# Designing a nanobody against a Streptomyces FlgD Ig-like domain-containing protein

A surface rich in acids, amides and hydroxyl groups is well solvated, and a binder must make up for the water it displaces there. This is the problem posed by a site on a FlgD Ig-like domain-containing protein from Streptomyces, where mostly polar strands adjoin an acidic loop. The structures and binding outcomes described here are all computed predictions, with no affinity measurements behind them.

Target sequence: MALDTRNDYEPDEKPSFRMRATNTSSTHCKADFGPKAAVLTIQNDSAEVVWSSKDCPRPGQDLVLNVPAKSAISHTVEWDRTRSEPKCATPPAGRVPAGTYLVELRFPGEPVKPQSFVLKKG

Starting nanobody: EVQLVESGGGLVQPGGSLRLSCVGSGRLDSSYTTGWYRQAPGQEPEFLARILPDGRIKYADSVKGRFTISRDLAKSTVYLQMDYLKPEDTAVYYCNALNLLIAINAWGQGTQVTVSS

The predicted pose of the binder on its target:
């Protein structure tokens, strides 16, 4: 499992995070890209979590996909630059400020390398 | 990559003090945000304290006034002085180092602190 994002985003762009599941085996397997199984977490430069995919997932969203033998698939999540709170609590209003952020993917198995990206000023 | 090793945990009576240390294998210069978290069994991890690259310090309300974070950049070491310890402070304590410029979020293996009579 790997995580990709662009190095920077203009103020009118939504950051996007591509999760890639690679199956190196000779049999097909399944990858769960659901927001609580493949947990995305974004931290700011103060090490504060500003958003997580597990905080307010869309209802009933299971996303278990087949990964054919010796192949890869991907799933992309877009972020609207707003904060989230656990259990769908109301977050602070407005978009997060410009700056550098870290996105991490927590997925069962081996660790996934985190990625940094910049939200450019307007 | 940086590897973090915590030390200084142990058994202490209520009201006692401990000083935790976290040594980085690489250079923990001022570009890192460094901090401490703890996790008791069956509980979610709890933020305790952090030092930002510019030297600003943040504490969780639950430990403000009792815990003090500090760092020694020359030794690549971060400290947590814990005073007036209570049984509720019993947990595994973790050091964290974050560097957004090079996409590093490192955690130590933890050190056990037990506050009991």
């Amino acid at each position: 499992m790997a995580l990709d994002t662009r190095n920077d985003y203009e103020p009118d762009e939504k950051p996007s995070f591509r999760m890639r599941a690679t199956n190196t085996s000779s049999t097909h397997c399944k990858a769960d890209f659901g927001p609580k199984a493949a947990v995305l977490t974004i931290q700011n430069d103060s090490a504060e979590v500003v958003w997580s995919s597990k905080d307010c997932p869309r209802p009933g969203q299971d996303l278990v996909l087949n990964v054919p033998a010796k192949s890869a698939i991907s799933h992309t999540v877009e972020w609207d630059r707003t904060r989230s709170e656990p259990k769908c609590a109301t977050p602070p209003a407005g978009r997060v400020p410009a700056g550098t952020y870290l996105v991490e993917l927590r997925f069962p198995g081996e660790p996934v390398k985190p990625q940094s990206f910049v939200l450019k000023k307007g | 990559e940086v590897q973090l090793v915590e030390s200084g945990g142990g058994l202490v009576q209520p009201g006692g003090s401990l000083r935790l240390s976290c040594v980085g294998s690489g250079r923990l210069d001022s570009s890192y945000t460094t901090g401490w978290y703890r996790q008791a069994p069956g509980q979610e991890p709890e933020f305790l304290a952090r030092i930002l690259p510019d030297g600003r310090i943040k504490y969780a309300d639950s430990v403000k006034g009792r815990f003090t974070i500090s760092r020694d950049l020359a030794k690549s070491t971060v400290y947590l002085q814990m005073d007036y310890l209570k049984p509720e402070d019993t947990a595994v304590y973790y050091c964290n180092a974050l560097n957004l410029l090079i996409a590093i979020n490192a955690w130590g293996q933890g050190t056990q602190v037990t506050v009991s009579s």

Numbering runs sequentially along each chain, without an antibody scheme. All mutations are in the binder. Each mutant is made from and compared with the current lead, initially the starting nanobody.

1. L98D replaces a CDR3 leucine that rests against target A47. If this mutation is applied, predicted binding falls sharply. No reliable bound arrangement emerges, plausibly because a carboxylate is costly to bury beside an acidic loop.

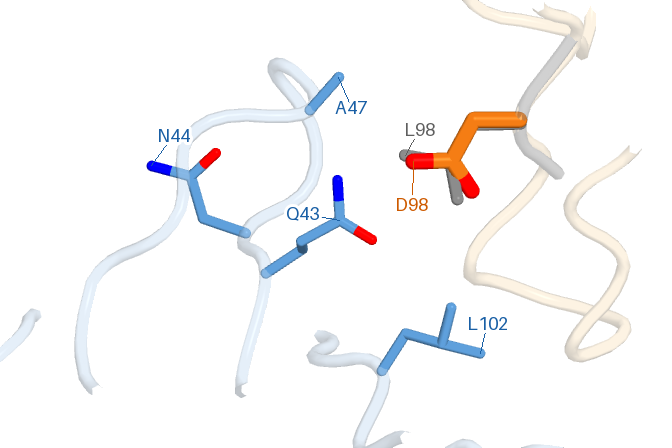
L98D laid onto the earlier pose, with the old side chain gray, the new one orange, and target Q43, N44, A47 and L102 blue. Only one of the repeated predictions is pictured each time, with dashes for its possible hydrogen bonds; the text follows the consensus of the predictions, so the two can differ.

2. L100A shortens a CDR3 leucine that contacts target D45, T100, Y101 and L102 and hydrogen-bonds through its backbone to target S116. The mutant is predicted to associate far more readily and becomes the current lead. Alanine keeps the backbone bond and the contacts with target D45 and T100. Binder T33 now reaches target S46, and binder L98 reaches target Q43 and D45, suggesting that the smaller side chain lets its neighbors settle closer.

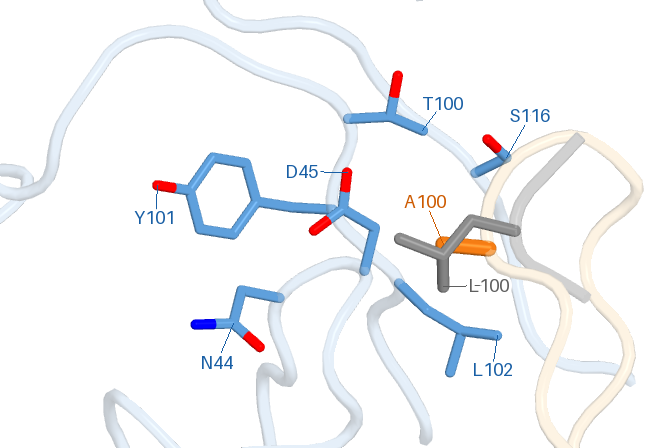
L100A beside target D45, T100, Y101, L102 and S116.

3. T33S and N96D alter a CDR1 threonine, which touches target S46 and bonds to the target D45 backbone, and a CDR3 asparagine with no steady contact. With both mutations, the complex is expected to be much less stable. Its geometry is uncertain, and either the lost methyl group or the added charge could be responsible.

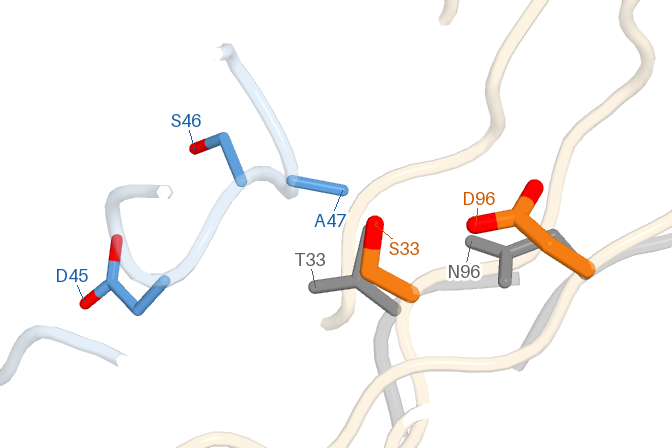
T33S and N96D with target D45, S46 and A47.

4. N105E replaces a CDR3 asparagine that hydrogen-bonds to target Q43 and E104 and touches target L102. The mutant is predicted to underperform the current lead by a wide margin. No dependable pose is found. Glutamate lacks the amide's hydrogen-bond donor and probably repels target E104.

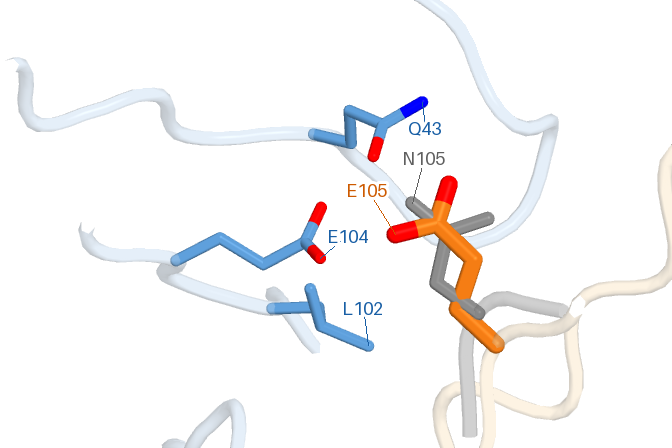
N105E laid onto the earlier pose, with target Q43, L102 and E104.

5. R50M and I104V change a CDR2 arginine, which bonds to the target S46 backbone and lies against target A47, and a CDR3 isoleucine that grazes target L102. In the modelled complex, the mutant binds far less favorably. Valine still grazes target L102, while methionine only brushes the loop. Binder T33 and L98 lose some packing, and binder L101 trades its backbone bond to target S116 for contact with target T100. Losing arginine's hydrogen bond is a likely contributor, though it is not tested alone.

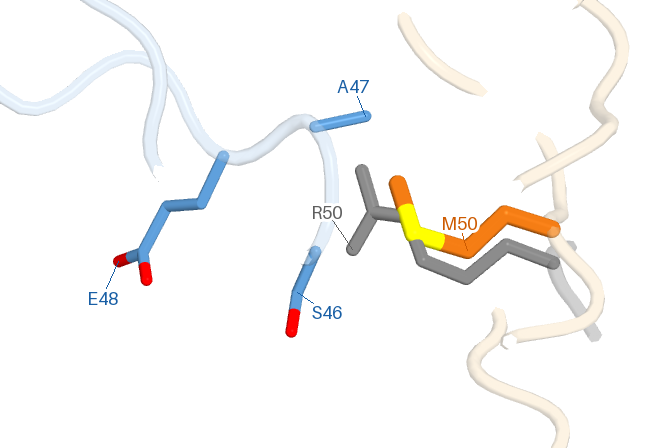
R50M beside target S46, A47 and E48.

6. R50W and I104E replace the same loop-bonded arginine and the isoleucine near target L102. If both are applied, predicted binding drops steeply, and no convincing pose remains. A rigid indole may be unable to reproduce arginine's bond, and the added acid may suit this surface poorly.

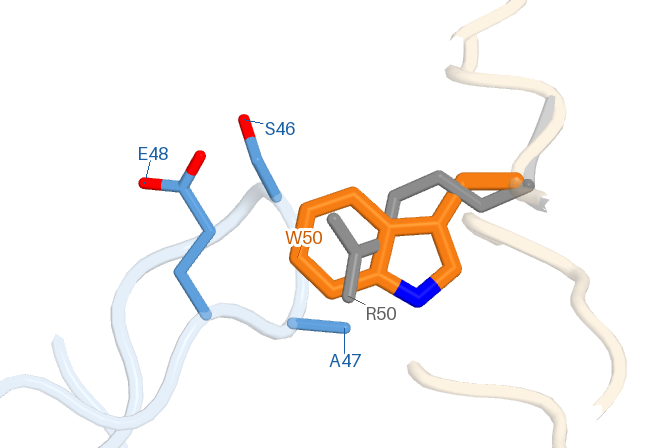
R50W laid onto the earlier pose, with target S46, A47 and E48.

7. L52S and L98N put polar groups in place of a CDR2 leucine touching target S46 and the CDR3 leucine covering target Q43, D45 and A47. The mutant is predicted to associate much less readily. Serine has no steady contact, and binder T33 loses its hold on the loop. Asparagine bonds to target Q43 and binder R50 forms a salt bridge with target E48, but such polar gains apparently cannot repay the lost packing.

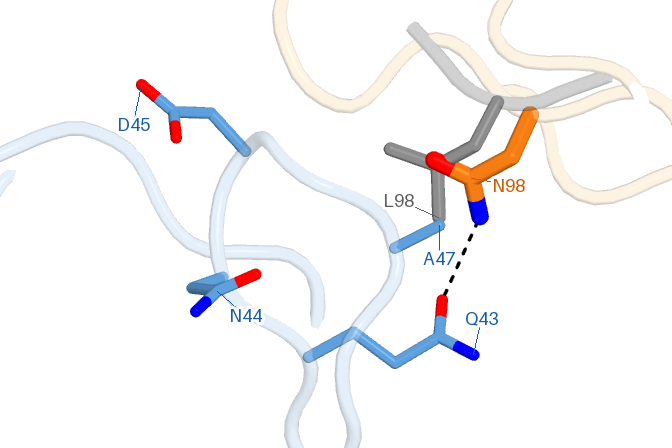
L98N beside target Q43, N44, D45 and A47.

8. L98F puts an aromatic ring where leucine meets target Q43, D45 and A47. Assuming the binder acquires it, the complex is expected to be about as stable as before, so the current lead stays. The ring keeps those partners and adds target L102, but binder T33 loses its loop contacts and binder A103 leaves target S116. Gains and losses seem to cancel.

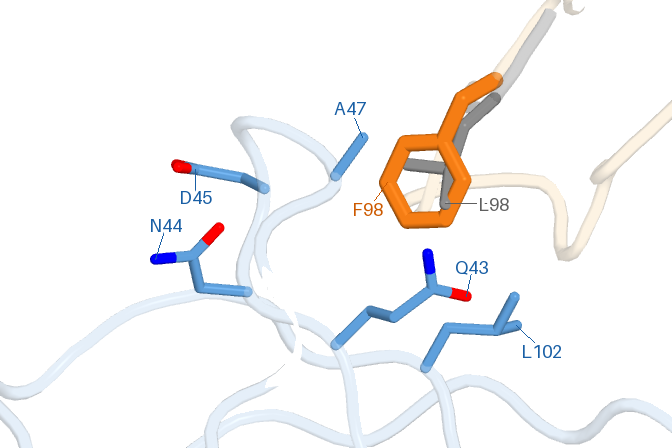
L98F beside target Q43, D45, A47 and L102.

9. L98S and A103H change that same leucine and a CDR3 alanine lying against target Q115 and S116. In predicted binding, the pair falls far behind the current lead. No pose can be trusted. Serine may leave the loop uncovered, histidine may crowd the strand, or both.

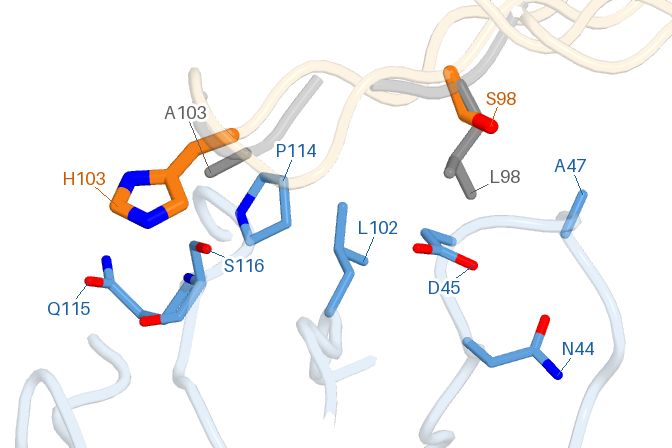
L98S and A103H laid onto the earlier pose, with target D45, A47, Q115 and S116.

10. L52F enlarges the leucine that touches target S46. In the modelled complex, the mutant binds less favorably than the current lead. Phenylalanine still meets that serine, but binder T33 no longer does, and binder L101 loses its backbone bond to target S116. The extra bulk seems to disturb other contacts without finding a new partner.

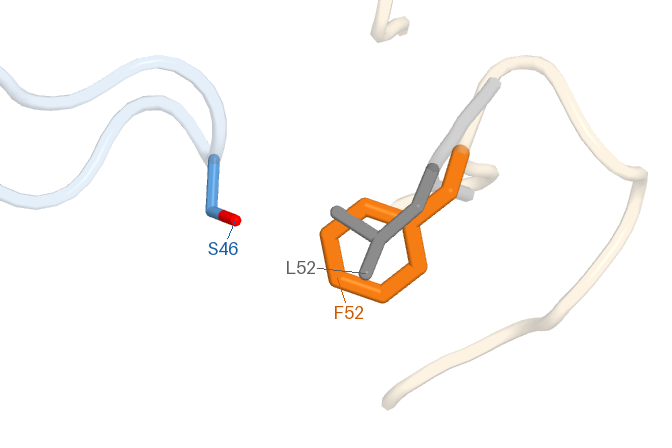
L52F beside target S46.

11. P53S and L101K replace a CDR2 proline with no steady contact and a CDR3 leucine whose backbone bonds to target S116. If both are applied, predicted binding rises, and the mutant becomes the current lead. Serine makes no steady contact either. Lysine rests on target T100 without the backbone bond, and binder N105 loses contact with target L102. These contacts do not explain the gain, although added positive charge or altered loop flexibility could contribute.

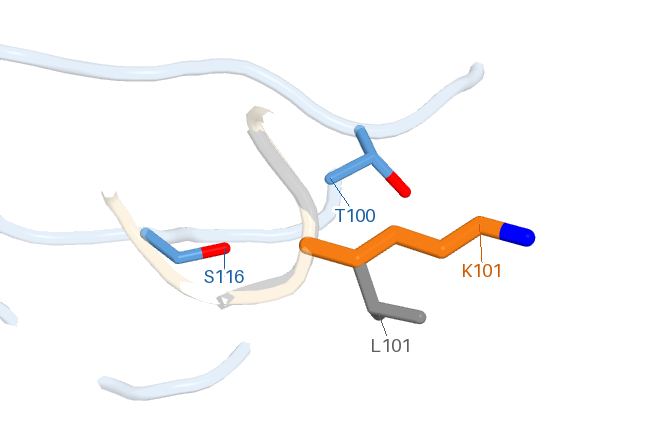
L101K beside target T100 and S116.

12. A103Y replaces the alanine adjoining target Q115 and S116. The mutant is predicted to associate far less readily than the current lead, with no well-defined pose. As the histidine-bearing mutant also suggests, there is probably little room for a ring against this strand.

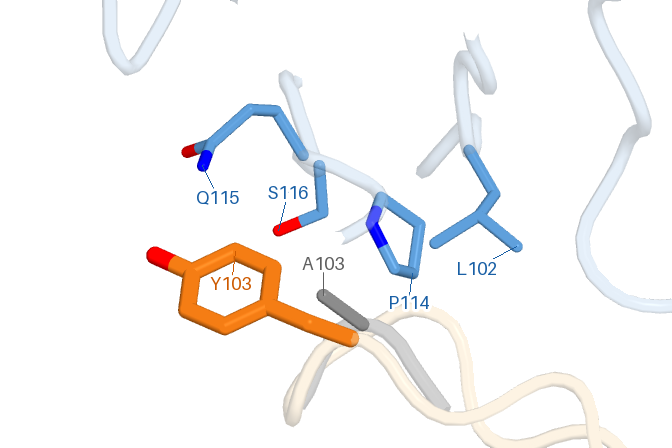
A103Y beside target L102, P114, Q115 and S116.

13. T33V and L98F alter the threonine that bonds to the target D45 backbone and touches target S46, and the leucine over target Q43, D45 and A47. With both, the complex is expected to be more stable, and this mutant becomes the current lead. Valine gives up the hydrogen bond but fits against target S46 and A47. Phenylalanine adds target N44 and L102 to leucine's partners, and binder framework residue E44 forms a salt bridge with target K54. L98F alone is neutral in an earlier lead, so valine may accommodate the ring better than threonine does, but its own effect is not isolated.

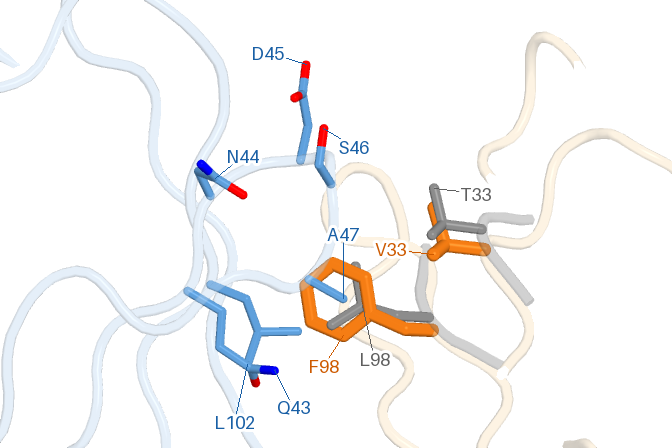
T33V and L98F with target Q43, N44, D45, S46, A47 and L102.

14. V33T and A100N change the valine on target S46 and A47 and the alanine that touches target D45 and T100 and bonds to target S116. The pair is predicted to underperform the current lead greatly. The binder shifts position, neither new residue holds a steady contact, and the salt bridge to target K54 disappears. Binder R50 also loses its hold on target A47. Both positions may favor small nonpolar groups, though their effects cannot be separated.

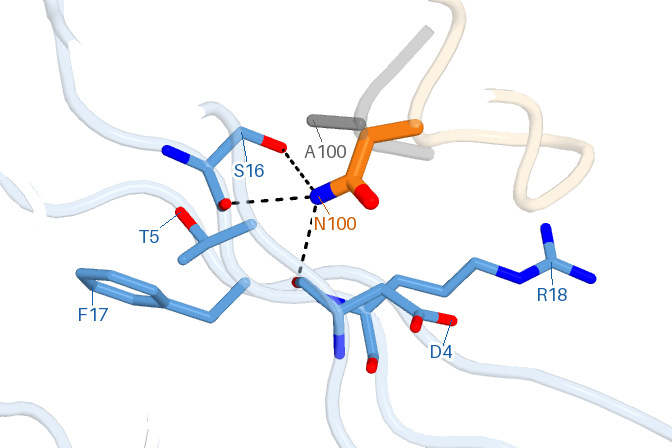
A100N with the old binder laid onto the new pose, showing target D4, T5, S16, F17 and R18.

15. R50E and L52Y replace the arginine, now bonded to the target A47 backbone, and the leucine on target S46. In the modelled complex, the mutant binds much less favorably. Tyrosine keeps the serine contact, but glutamate scarcely reaches the loop, and the salt bridge to target K54 is lost. Charge reversal near target E48 is a plausible cause, and tyrosine's bulk may add to it.

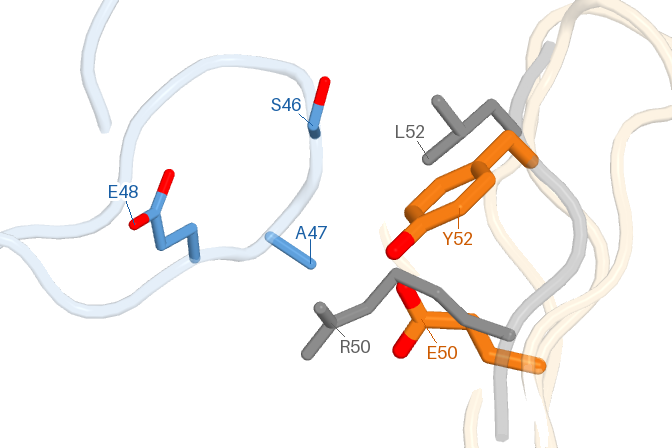
R50E and L52Y with target S46, A47 and E48.

16. F98L and A100P replace the ring spanning the target loop and L102, and the alanine on target D45 and T100. If both are applied, predicted binding declines sharply. Leucine touches only target A47. Proline keeps target D45 and the backbone bond to target S116 but loses target T100. Binder R50 loses its hydrogen bond and binder E44 its salt bridge. Reduced coverage and a constrained CDR3 backbone may both matter.

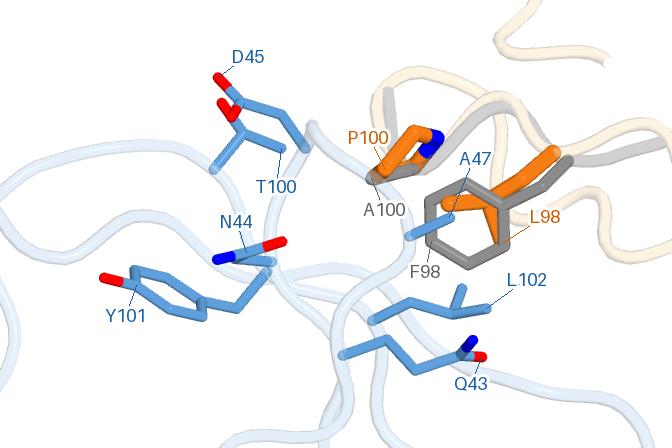
F98L and A100P with target Q43, D45, A47, T100 and L102.

17. V33A and N99T alter the valine against target S46 and A47 and a CDR3 asparagine that skims target L102. The mutant is predicted to associate far less readily. Threonine remains equally peripheral, alanine has no steady contact, and binder R50 loses its bond to the loop. Binder K101 gains a backbone bond to target S116, apparently too little to compensate. Alanine may be too short here, though N99T could also reshape CDR3.

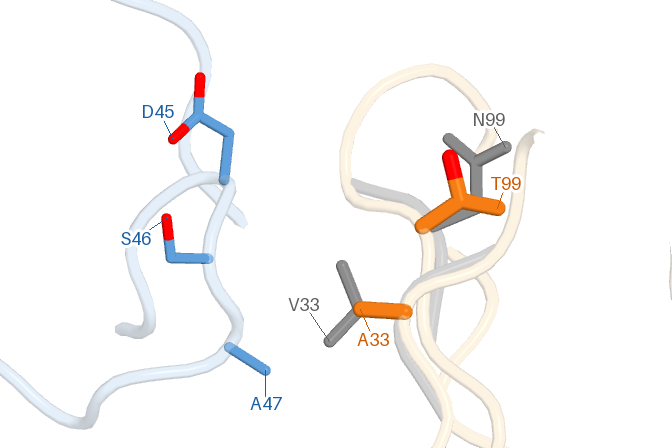
V33A and N99T with target D45, S46 and A47.

18. F98M and N105L replace the ring over the target loop and the asparagine bonded to target Q43 and E104. Assuming the binder acquires both, the complex is expected to be far less stable. Methionine retains target Q43, D45 and A47 but misses target N44 and L102. Leucine touches target L102 but cannot supply the amide's hydrogen bonds, probably leaving polar target groups poorly satisfied.

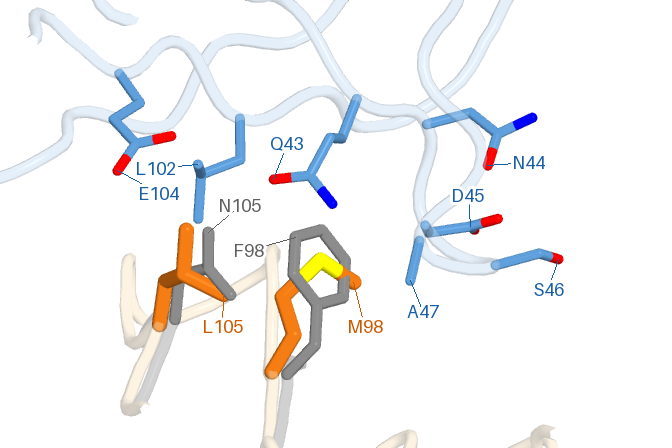
F98M and N105L with target Q43, N44, D45, A47, L102 and E104.

19. V33L and A100Y enlarge the valine on target S46 and A47 and the alanine on target D45 and T100. The pair is predicted to underperform the current lead. Leucine touches only target S46, and tyrosine adds nothing to alanine's contacts. Binder R50 loses its hydrogen bond and binder F98 loses target N44 and D45, suggesting that added bulk holds the binder away from the loop.

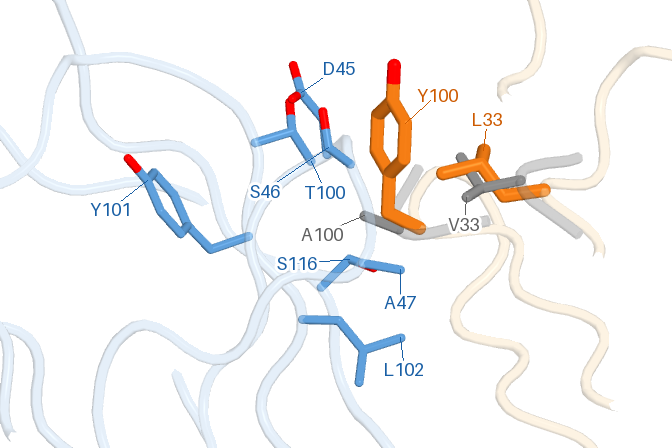
V33L and A100Y with target D45, S46, A47, T100 and S116.

The best design overall is mutant 13, which carries T33V, P53S, L98F, L100A and L101K. It is predicted to bind far better than the starting nanobody, and its interface is modelled with confidence.

Final sequence: EVQLVESGGGLVQPGGSLRLSCVGSGRLDSSYVTGWYRQAPGQEPEFLARILSDGRIKYADSVKGRFTISRDLAKSTVYLQMDYLKPEDTAVYYCNAFNAKIAINAWGQGTQVTVSS

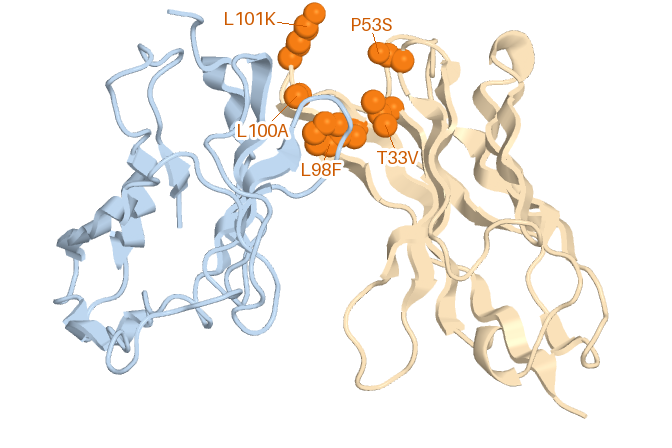
The final complex, with the target pale blue, the binder pale orange, and side chains that differ from the start as orange spheres.

The predictions favor a binder that fits closely around the target loop from D45 to A47. Binder position 98 calls for a large hydrophobic group, with phenylalanine faring best when paired with valine at 33. Leucine suits position 52. Alanine is favored at 100, where the backbone bonds to target S116, and at 103, against target Q115.

Polar contacts complete the modelled interface: binder R50 bonds to the loop backbone, binder N105 to target Q43 and E104, and binder E44 pairs with target K54. Binder S53 and K101 are favored together, for reasons the contacts leave unclear.

The predictions argue against acids at binder positions 98 and 105 and aromatic rings at 52 and 103. Less directly, through paired mutations, they also discourage replacing binder R50, making 98 polar, or moving to a smaller or larger side chain than valine at 33.